# Fitting a nanobody to a Spiroplasma envelope stress protein

How do you hold on to a surface that is greasy in one place and charged right next door? The site we examined offered a largely nonpolar loop with exposed backbone groups, beside a helix carrying both acids and bases. A binder had to cover the first without stranding the charges of the second.

The target was an Asp23/Gls24 family envelope stress response protein from Spiroplasma, possibly just one domain of it, and the binder was a nanobody. All the structures here were computer models, and every effect on binding was predicted from those models rather than measured.

Target sequence: MLDQAAYDAINNAVVTVPGVISFANCSAKSEAEIKTSDITRAVEVLSTDVTSRVKVHIILINGVNIRDVVNEVQIRVKYELEKIEQFVRNYIVDIAVDDLEII

Starting nanobody: DVQLQESGGGSVQAGGSLTLSCTASGLTSSLYAMGWYRQAPGKERELIATIYPDGPIFYKDSVQGRFIITRDNTGDNTKSTVTLQMNRLKPEDTAVYYCNTWNATTRTFTWGQGTRVTVSS

Modelled complex:
Amino acid sequence: MLDQAAYDAINNAVVTVPGVISFANCSAKSEAEIKTSDITRAVEVLSTDVTSRVKVHIILINGVNIRDVVNEVQIRVKYELEKIEQFVRNYIVDIAVDDLEII
Amino acid sequence: DVQLQESGGGSVQAGGSLTLSCTASGLTSSLYAMGWYRQAPGKERELIATIYPDGPIFYKDSVQGRFIITRDNTGDNTKSTVTLQMNRLKPEDTAVYYCNTWNATTRTFTWGQGTRVTVSS
């Protein structure tokens, strides 16, 4: 589990990236369950004392270049997480796009 | 609501420079990311650079070090100007360049009409 400051950093980083619609529930078993506002359902964490690996599940607007958005989210999340640790702790950030939404 | 005015496109020889400008007006919050995309004929529109309201900047790898995005830090919450300085231009940079805004609250893009950049070899 991450602390609240880390979850807040991820939330702020992700929701501002162009093309990101929502977090996705990584335990969803159906399309009806996939959209979530609860970031703790969207983030998988594997931590050691010196390195944290996080995987963030998102939903994108249909029609965006997925690779571009994933790269942007990845860089944004990594920067914001490392910034709150004053760049002492290293983060490895993976992004999973679980759905595309037509609006 | 949000209005975008783009300028600065044109033709240039390889190795040259151009500056694109985009003024966004009608902004209603501080949660507007702004950026530049481009689309070459027969290709998908691709992200070039994003500048966030809190200051972070993203560049696509192919333009990193050659393109510089800047944003006017205004006390005016309703307008923002974003500039893309494009240096050491290559023929592969030829495209229509689009300014955009992303409203994180409404989850909507607003796009400019595009400005054409042609880089001849």

Numbering runs sequentially along each chain, not by an antibody scheme. Keep two parts of the target in mind: the stretch from V15 to I21, with P18 in its loop, and the helix bearing D68, N71, E72, I75 and R76. Substitutions were always in the nanobody. Each variant was built on and compared with the template, meaning the best design up to that point.

## 1. F58M and F109Y

F58, in CDR2, lay against N71, E72 and I75 of the target helix. F109, in CDR3, covered target P18, G19 and V64. Together, F58M and F109Y were predicted to strongly disfavor binding.

The variant could not be placed reliably on the target, so the starting design remained the template. Methionine gives up a flat ring, and tyrosine brings a hydroxyl to a nonpolar patch; either might have been costly.

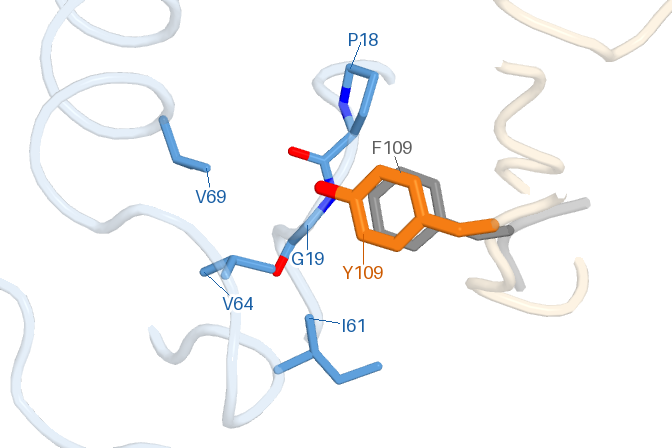
F109Y near target P18, G19, I61 and V64, with the old side chain in gray, the new one in orange and target residues in blue. Each close-up shows one of several predicted models, with close polar atoms joined by dashes; the description keeps to bonds found in a majority of the models.

## 2. Y52N and W102F

Y52, in CDR2, spanned the site, touching target T16, V17, P18, E72 and R76 and hydrogen-bonding to E72. W102, in CDR3, rested on target V17, P18 and G19 and bonded to the V17 backbone. The predicted effect of Y52N with W102F, judged against the template, was a large reduction in binding.

No trustworthy complex emerged. Both side chains had shrunk, perhaps leaving too little surface against the target loop.

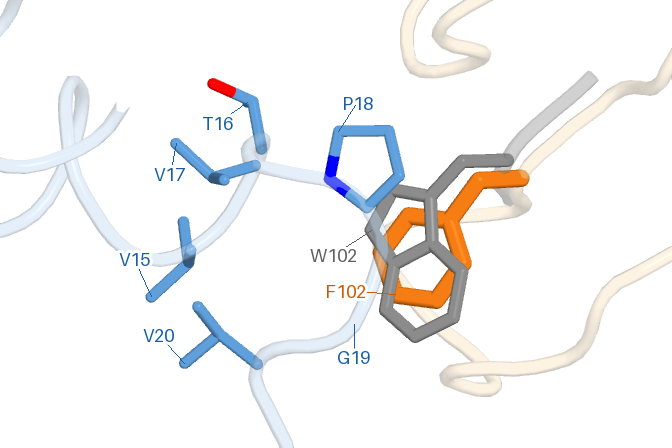
W102F beside the target stretch from V15 to V20.

## 3. T50K and P56E

Within CDR2, T50 touched target P18 and E72 and hydrogen-bonded to E72, while P56 leaned on target R76. In the models, T50K with P56E seemed highly unfavorable to binding.

You might expect lysine to pair with E72 and glutamate with R76, but the binding geometry was too uncertain to show either. Charges are expensive to pull out of water, and these may have found no arrangement that repaid the cost.

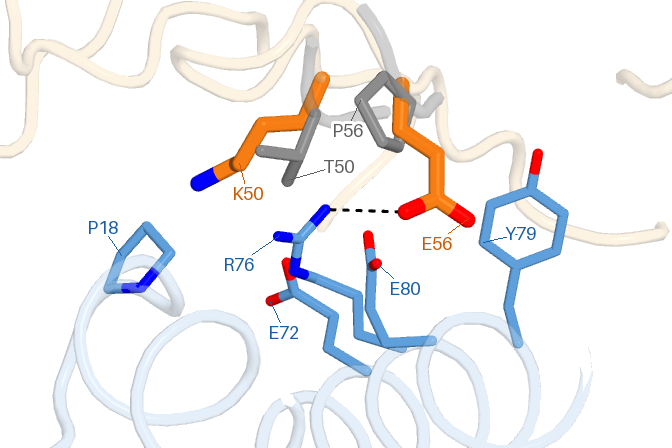
T50K and P56E with target P18, E72, R76, Y79 and E80.

## 4. R107K

R107, in CDR3, lay along target I21 and hydrogen-bonded to its backbone. The R107K substitution boosted predicted affinity, and this variant became the template.

Lysine kept the I21 contact but bonded to the backbone of target V20 instead. Its compact charged tip may have suited that backbone, although a salt bridge from nanobody D54 to target R76 disappeared.

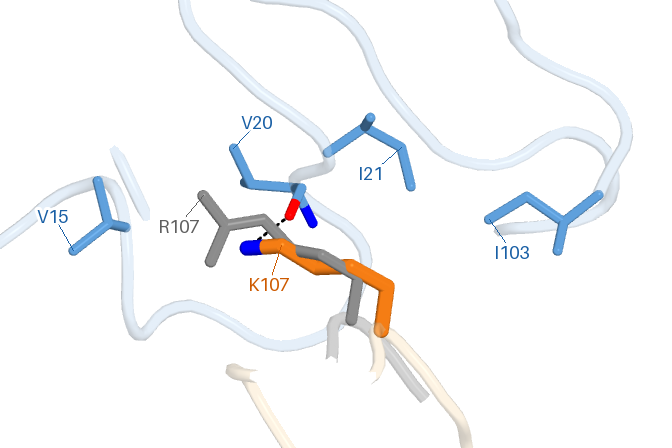
R107K near target V15, V20, I21 and I103.

## 5. T50H and W102F

T50 still touched target P18 and bonded to E72, and W102 still covered target V17 to G19, bonding to the V17 backbone. T50H and W102F together were predicted to favor binding, and both were carried forward.

Histidine kept the hydrogen bond and rested against both P18 and E72. Phenylalanine stayed on V17 and P18 without the backbone bond. Elsewhere, nanobody R45 gained a backbone hydrogen bond with target N65, and K107 settled against target V20. Histidine plausibly suited a spot needing both a flat face and a polar edge, though we could not divide the credit. Notice that W102F had also been in variant 2, which casts suspicion on its partner there, Y52N.

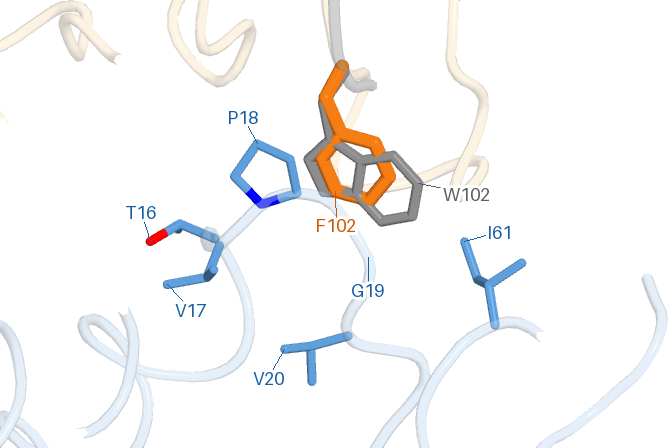
W102F with target T16 to V20 and I61.

## 6. H50N and F102M

The rings of H50 and F102 both met target P18, with H50 also bonding to target E72 and F102 touching target V17. The computed effect of H50N with F102M was a steep reduction in binding.

The models settled on no dependable arrangement. Proline stacks well against aromatic faces, so removing both rings may have undermined the hold on P18.

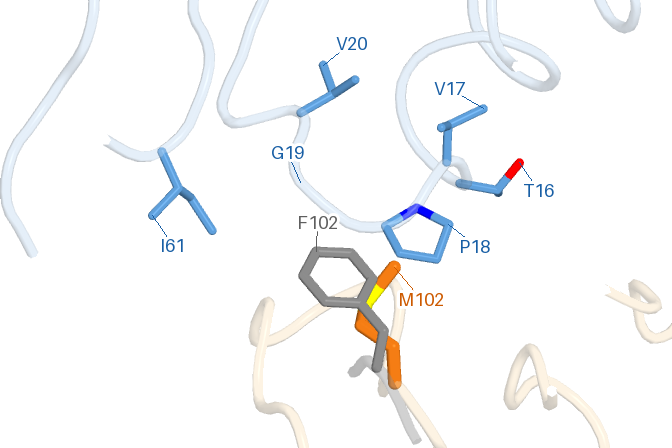
F102M among target T16 to V20 and I61.

## 7. Y52F and A104V

In this template, Y52 contacted target T16, P18 and R76 and bonded to E72. A104, in CDR3, only grazed target V15 and T16. Y52F with A104V seemed unfavorable to predicted binding, so the template stayed.

F52 touched target T16, V17, E72 and R76, but lost P18 and the hydrogen bond. V104 reached T16, and target R76 regained its salt bridge with nanobody D54 and its contact with P56. The missing hydroxyl was a reasonable suspect, but so was the bulkier valine.

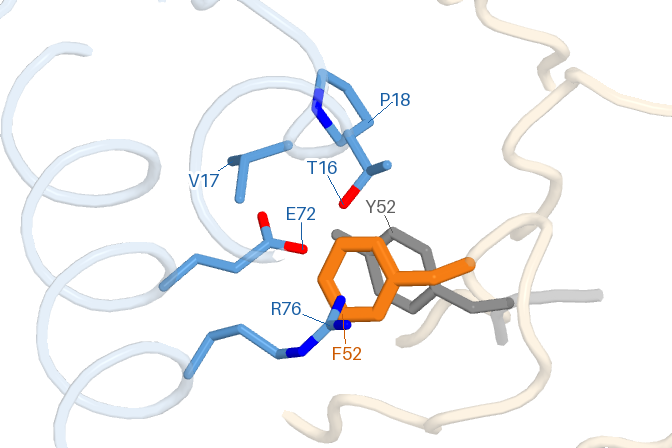
Y52F with target T16, V17, P18, E72 and R76.

## 8. A104G

Here the only substitution was A104G, removing the methyl group that brushed target V15 and T16. It compromised predicted affinity.

Glycine made no lasting contact, the bond from nanobody R45 to target N65 vanished, and F109 left target V64. Those remote losses suggested that glycine loosened CDR3 and shifted how the nanobody sat.

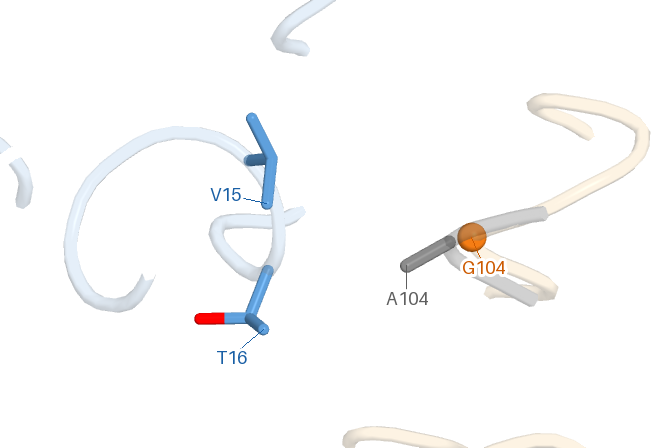
A104G beside target V15 and T16.

## 9. F58Y

F58 rested on target E72 and I75. The substitution F58Y was predicted to have a roughly neutral influence on binding, and it was not kept.

Tyrosine preserved those contacts and added a hydrogen bond to target N71. Why no gain? A bond that merely replaces bonds to water often earns little, and that may have happened here.

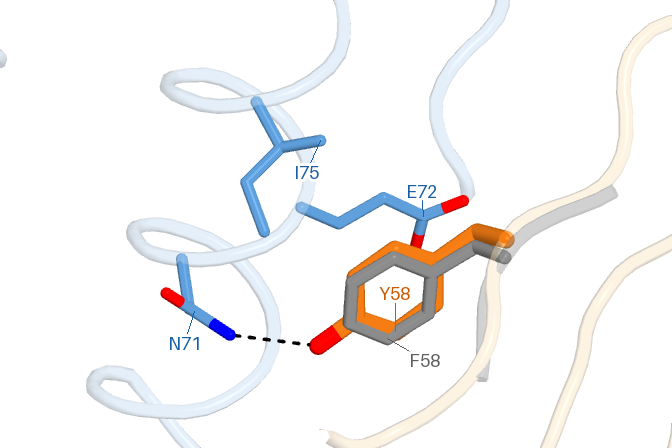
F58Y against target N71, E72 and I75.

## 10. P56L and K107R

P56 hardly reached target R76. K107 bonded to the backbone of target V15 and V20 and lay against V20 and I21. The modelled effect of P56L with K107R was about neutral, leaving the template unchanged.

Leucine made firmer contact with R76. Arginine kept the backbone bonds but lost the nonpolar contacts, while nanobody Y52 drew away from target T16 and R76, and F102 from V17. Since lysine had outperformed arginine in variant 4, a gain from leucine may have offset a loss at 107.

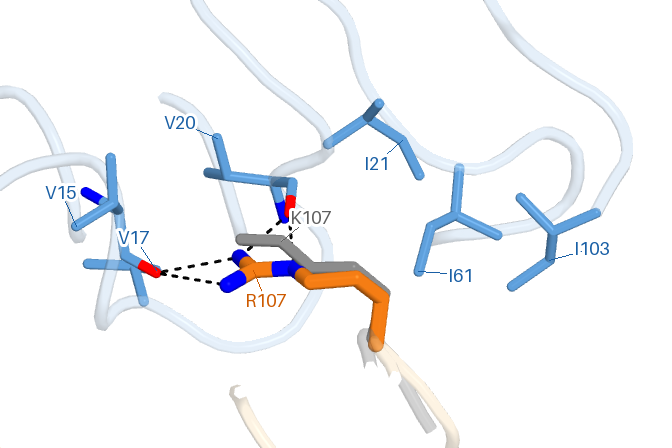
K107R with target V15, V17, V20, I21, I61 and I103.

## 11. Y52R and A104G

Y52 linked target T16 and P18 to E72 and R76, and A104 skimmed target V15 and T16. It seemed from the predictions that Y52R with A104G was very unfavorable to binding.

R52 touched target T16 and R76 and bonded to the A13 backbone, but abandoned P18 and E72. G104 had no steady partner, and K107 slipped off target V20. The loss exceeded that of A104G alone, so arginine probably added harm, in part by placing a positive charge beside R76.

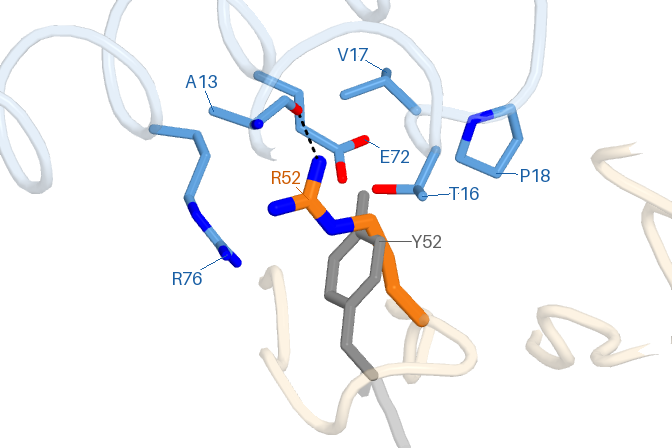
Y52R near target A13, T16, P18, E72 and R76.

## 12. A33M and Y52N

A33, in CDR1, touched target P18, as did Y52 on its way from T16 to E72 and R76. The combination of A33M and Y52N severely compromised predicted affinity.

Methionine still met P18, but asparagine retained only a glancing contact with R76, and nanobody R45 lost its bond to target N65. Asparagine was probably too short to span the site, though methionine might also have crowded it.

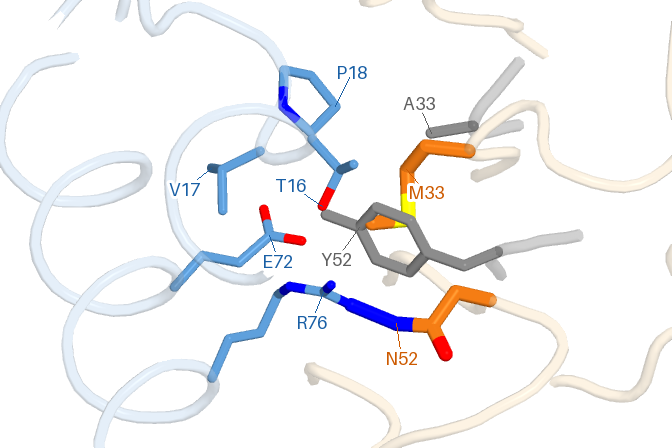
Y52N and A33M with target T16, V17, P18, E72 and R76.

## 13. A33P and Y52I

Next came A33P and Y52I, again replacing the alanine on target P18 and the tyrosine between the target's loop and helix. The pair was predicted to disfavor binding heavily.

P33 kept P18, while I52 touched only R76. Nanobody P56 gained contact with target R76 and Y79, but the R45 bond to N65 and the K107 contact with V20 were lost. Nonpolar bulk apparently could not stand in for tyrosine, although proline may also have strained CDR1.

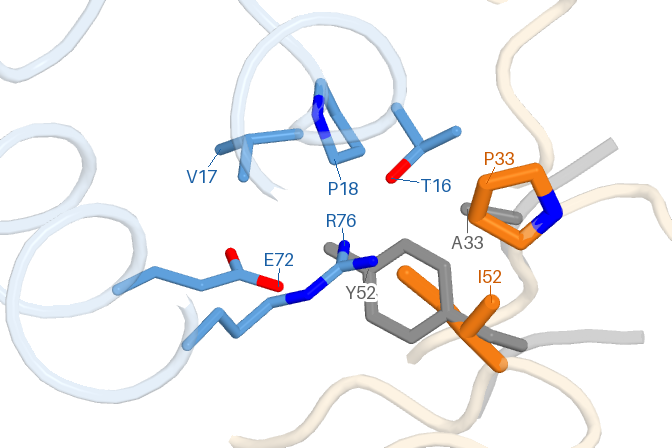
Y52I and A33P beside target T16, V17, P18, E72 and R76.

## 14. Y52Q

Y52Q alone exchanged the ring that touched target T16, P18 and R76, and the hydroxyl that bonded to E72, for a flexible amide. Its predicted effect on binding was a large reduction.

Glutamine touched T16 and hydrogen-bonded to T16, E72 and R76, and nanobody P56 moved against R76. But position 52 no longer covered P18. This substitution was isolated, so the inference was clearer: extra hydrogen bonds did not make up for a rigid aromatic surface.

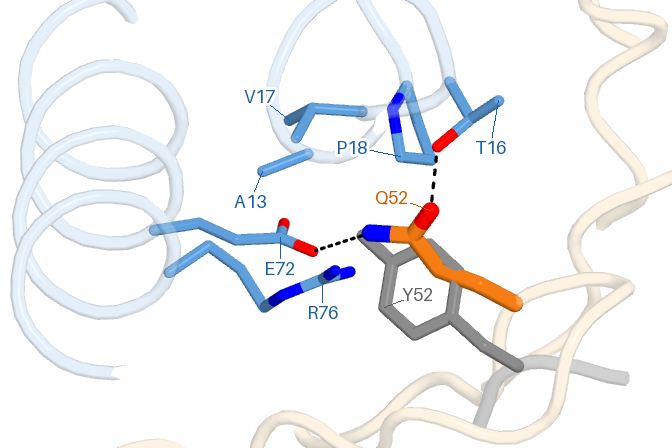
Y52Q among target A13, T16, V17, P18, E72 and R76.

## 15. Y52D and F109L

Y52 bridged the target's loop and helix, while F109 covered target P18, G19, I61 and V64. Placed in the template, Y52D with F109L seemed deeply unfavorable to computed binding.

Aspartate formed a salt bridge with target R76 and nothing else. Leucine kept only I61, and K107 lost target V20. Both replacements withdrew from P18, and the salt bridge evidently could not compensate.

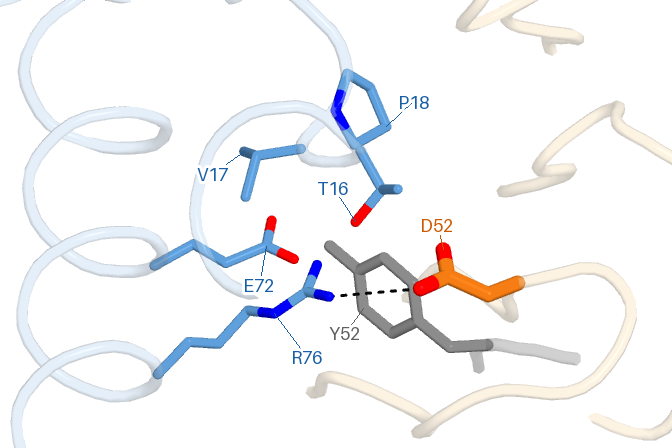
Y52D with target T16, V17, P18, E72 and R76.

## 16. T28I and A33V

Both positions lay in CDR1, where T28 had no consistent target contact and A33 touched target P18. T28I with A33V boosted predicted affinity, giving us a new template.

I28 stayed clear of the target, and V33 still touched P18, so the contacts did not explain the gain. Valine may have fitted more snugly, but neither substitution was tested alone.

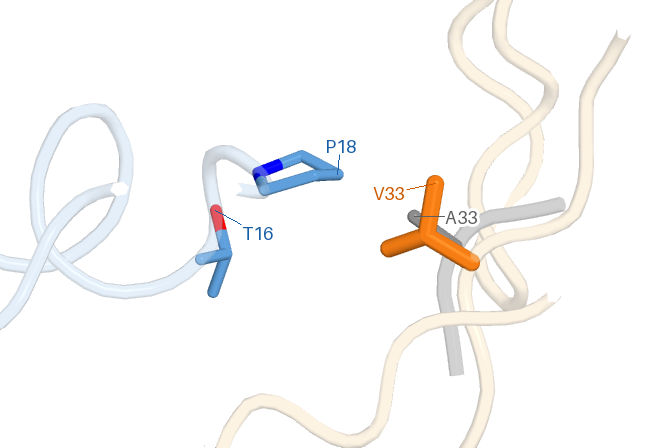
A33V near target T16 and P18.

## 17. Y52L and F109L

Y52 now touched target T16, V17, P18 and R76 and bonded to E72, and F109 lay over target P18, G19 and I61. Y52L and F109L together were predicted to disfavor binding.

L52 only brushed T16 and R76, and L109 held just I61. Nanobody K60 gained a salt bridge with target D68, but the template stood. The leucines probably lacked the reach and flat faces needed to enclose P18.

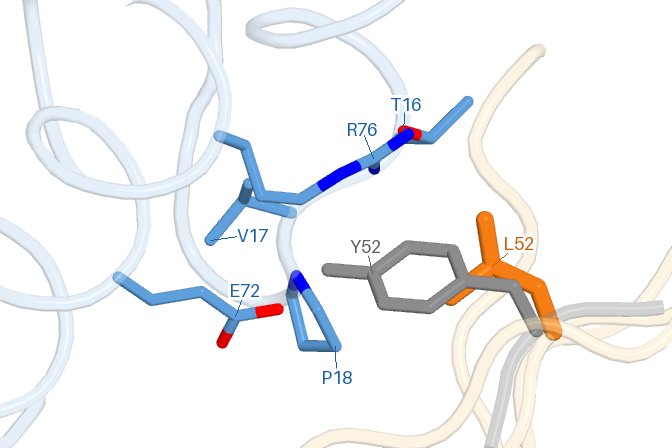
Y52L beside target T16, V17, P18, E72 and R76.

## 18. H50Y and A104L

H50 contacted target P18 and E72 and bonded to E72, while A104 lightly touched target V15 and T16. The predicted effect of H50Y with A104L was a sharp reduction in binding.

Y50 reproduced the histidine's contacts, and L104 reached T16. However, neighboring Y52 lost target V17, P18 and its bond to E72, bonding to the T16 backbone instead. New contacts from nanobody K60 to target D68 and F102 to G19 did not rescue the variant. The added bulk, at either position, may have pushed Y52 out of place.

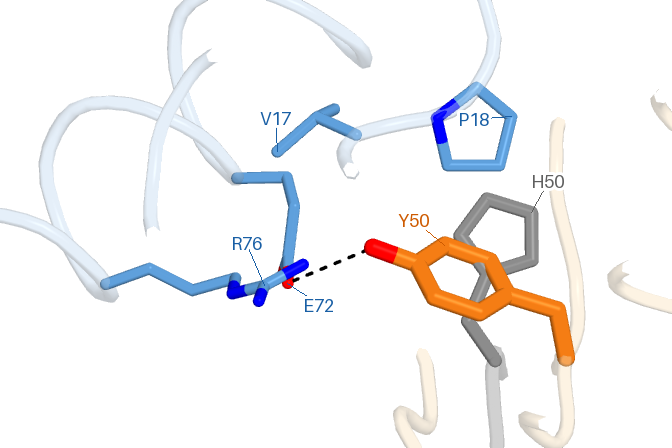
H50Y with target V17, P18, E72 and R76.

## What this target wants

The best design was variant 16, carrying T28I, A33V, T50H, W102F and R107K. Its modelled interface was confident, and its predicted binding was far better than that of the starting nanobody.

Final nanobody: DVQLQESGGGSVQAGGSLTLSCTASGLISSLYVMGWYRQAPGKERELIAHIYPDGPIFYKDSVQGRFIITRDNTGDNTKSTVTLQMNRLKPEDTAVYYCNTFNATTKTFTWGQGTRVTVSS

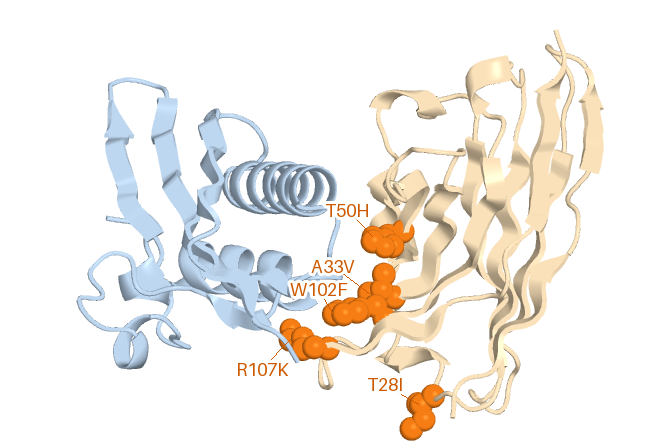
The final complex, with the target in pale blue, the nanobody in pale orange and the side chains that differ from the start as orange spheres.

Above all, the predictions favored enclosing target P18, with a modest nonpolar side chain at nanobody position 33 and rings at 50, 52, 102 and 109. Histidine at 50 and tyrosine at 52 also hydrogen-bonded to target E72. Every variant that replaced Y52 scored below its template, though only glutamine was tested alone.

Around that center, the models favored lysine at 107 for the backbone of target V15 and V20, either phenylalanine or tyrosine at 58 against target E72 and I75, and alanine at 104. Nanobody framework residues E44, R45 and L47 completed the interface with hydrogen bonds to target N65 and D68.

The predictions argued against glycine at 104 and, less cleanly, against extra bulk there, oversized side chains at 50, and new charges at 50 or 52. Most consistently, they disfavored trading a ring over P18 for a nonaromatic side chain, even one that brought new hydrogen bonds or a salt bridge.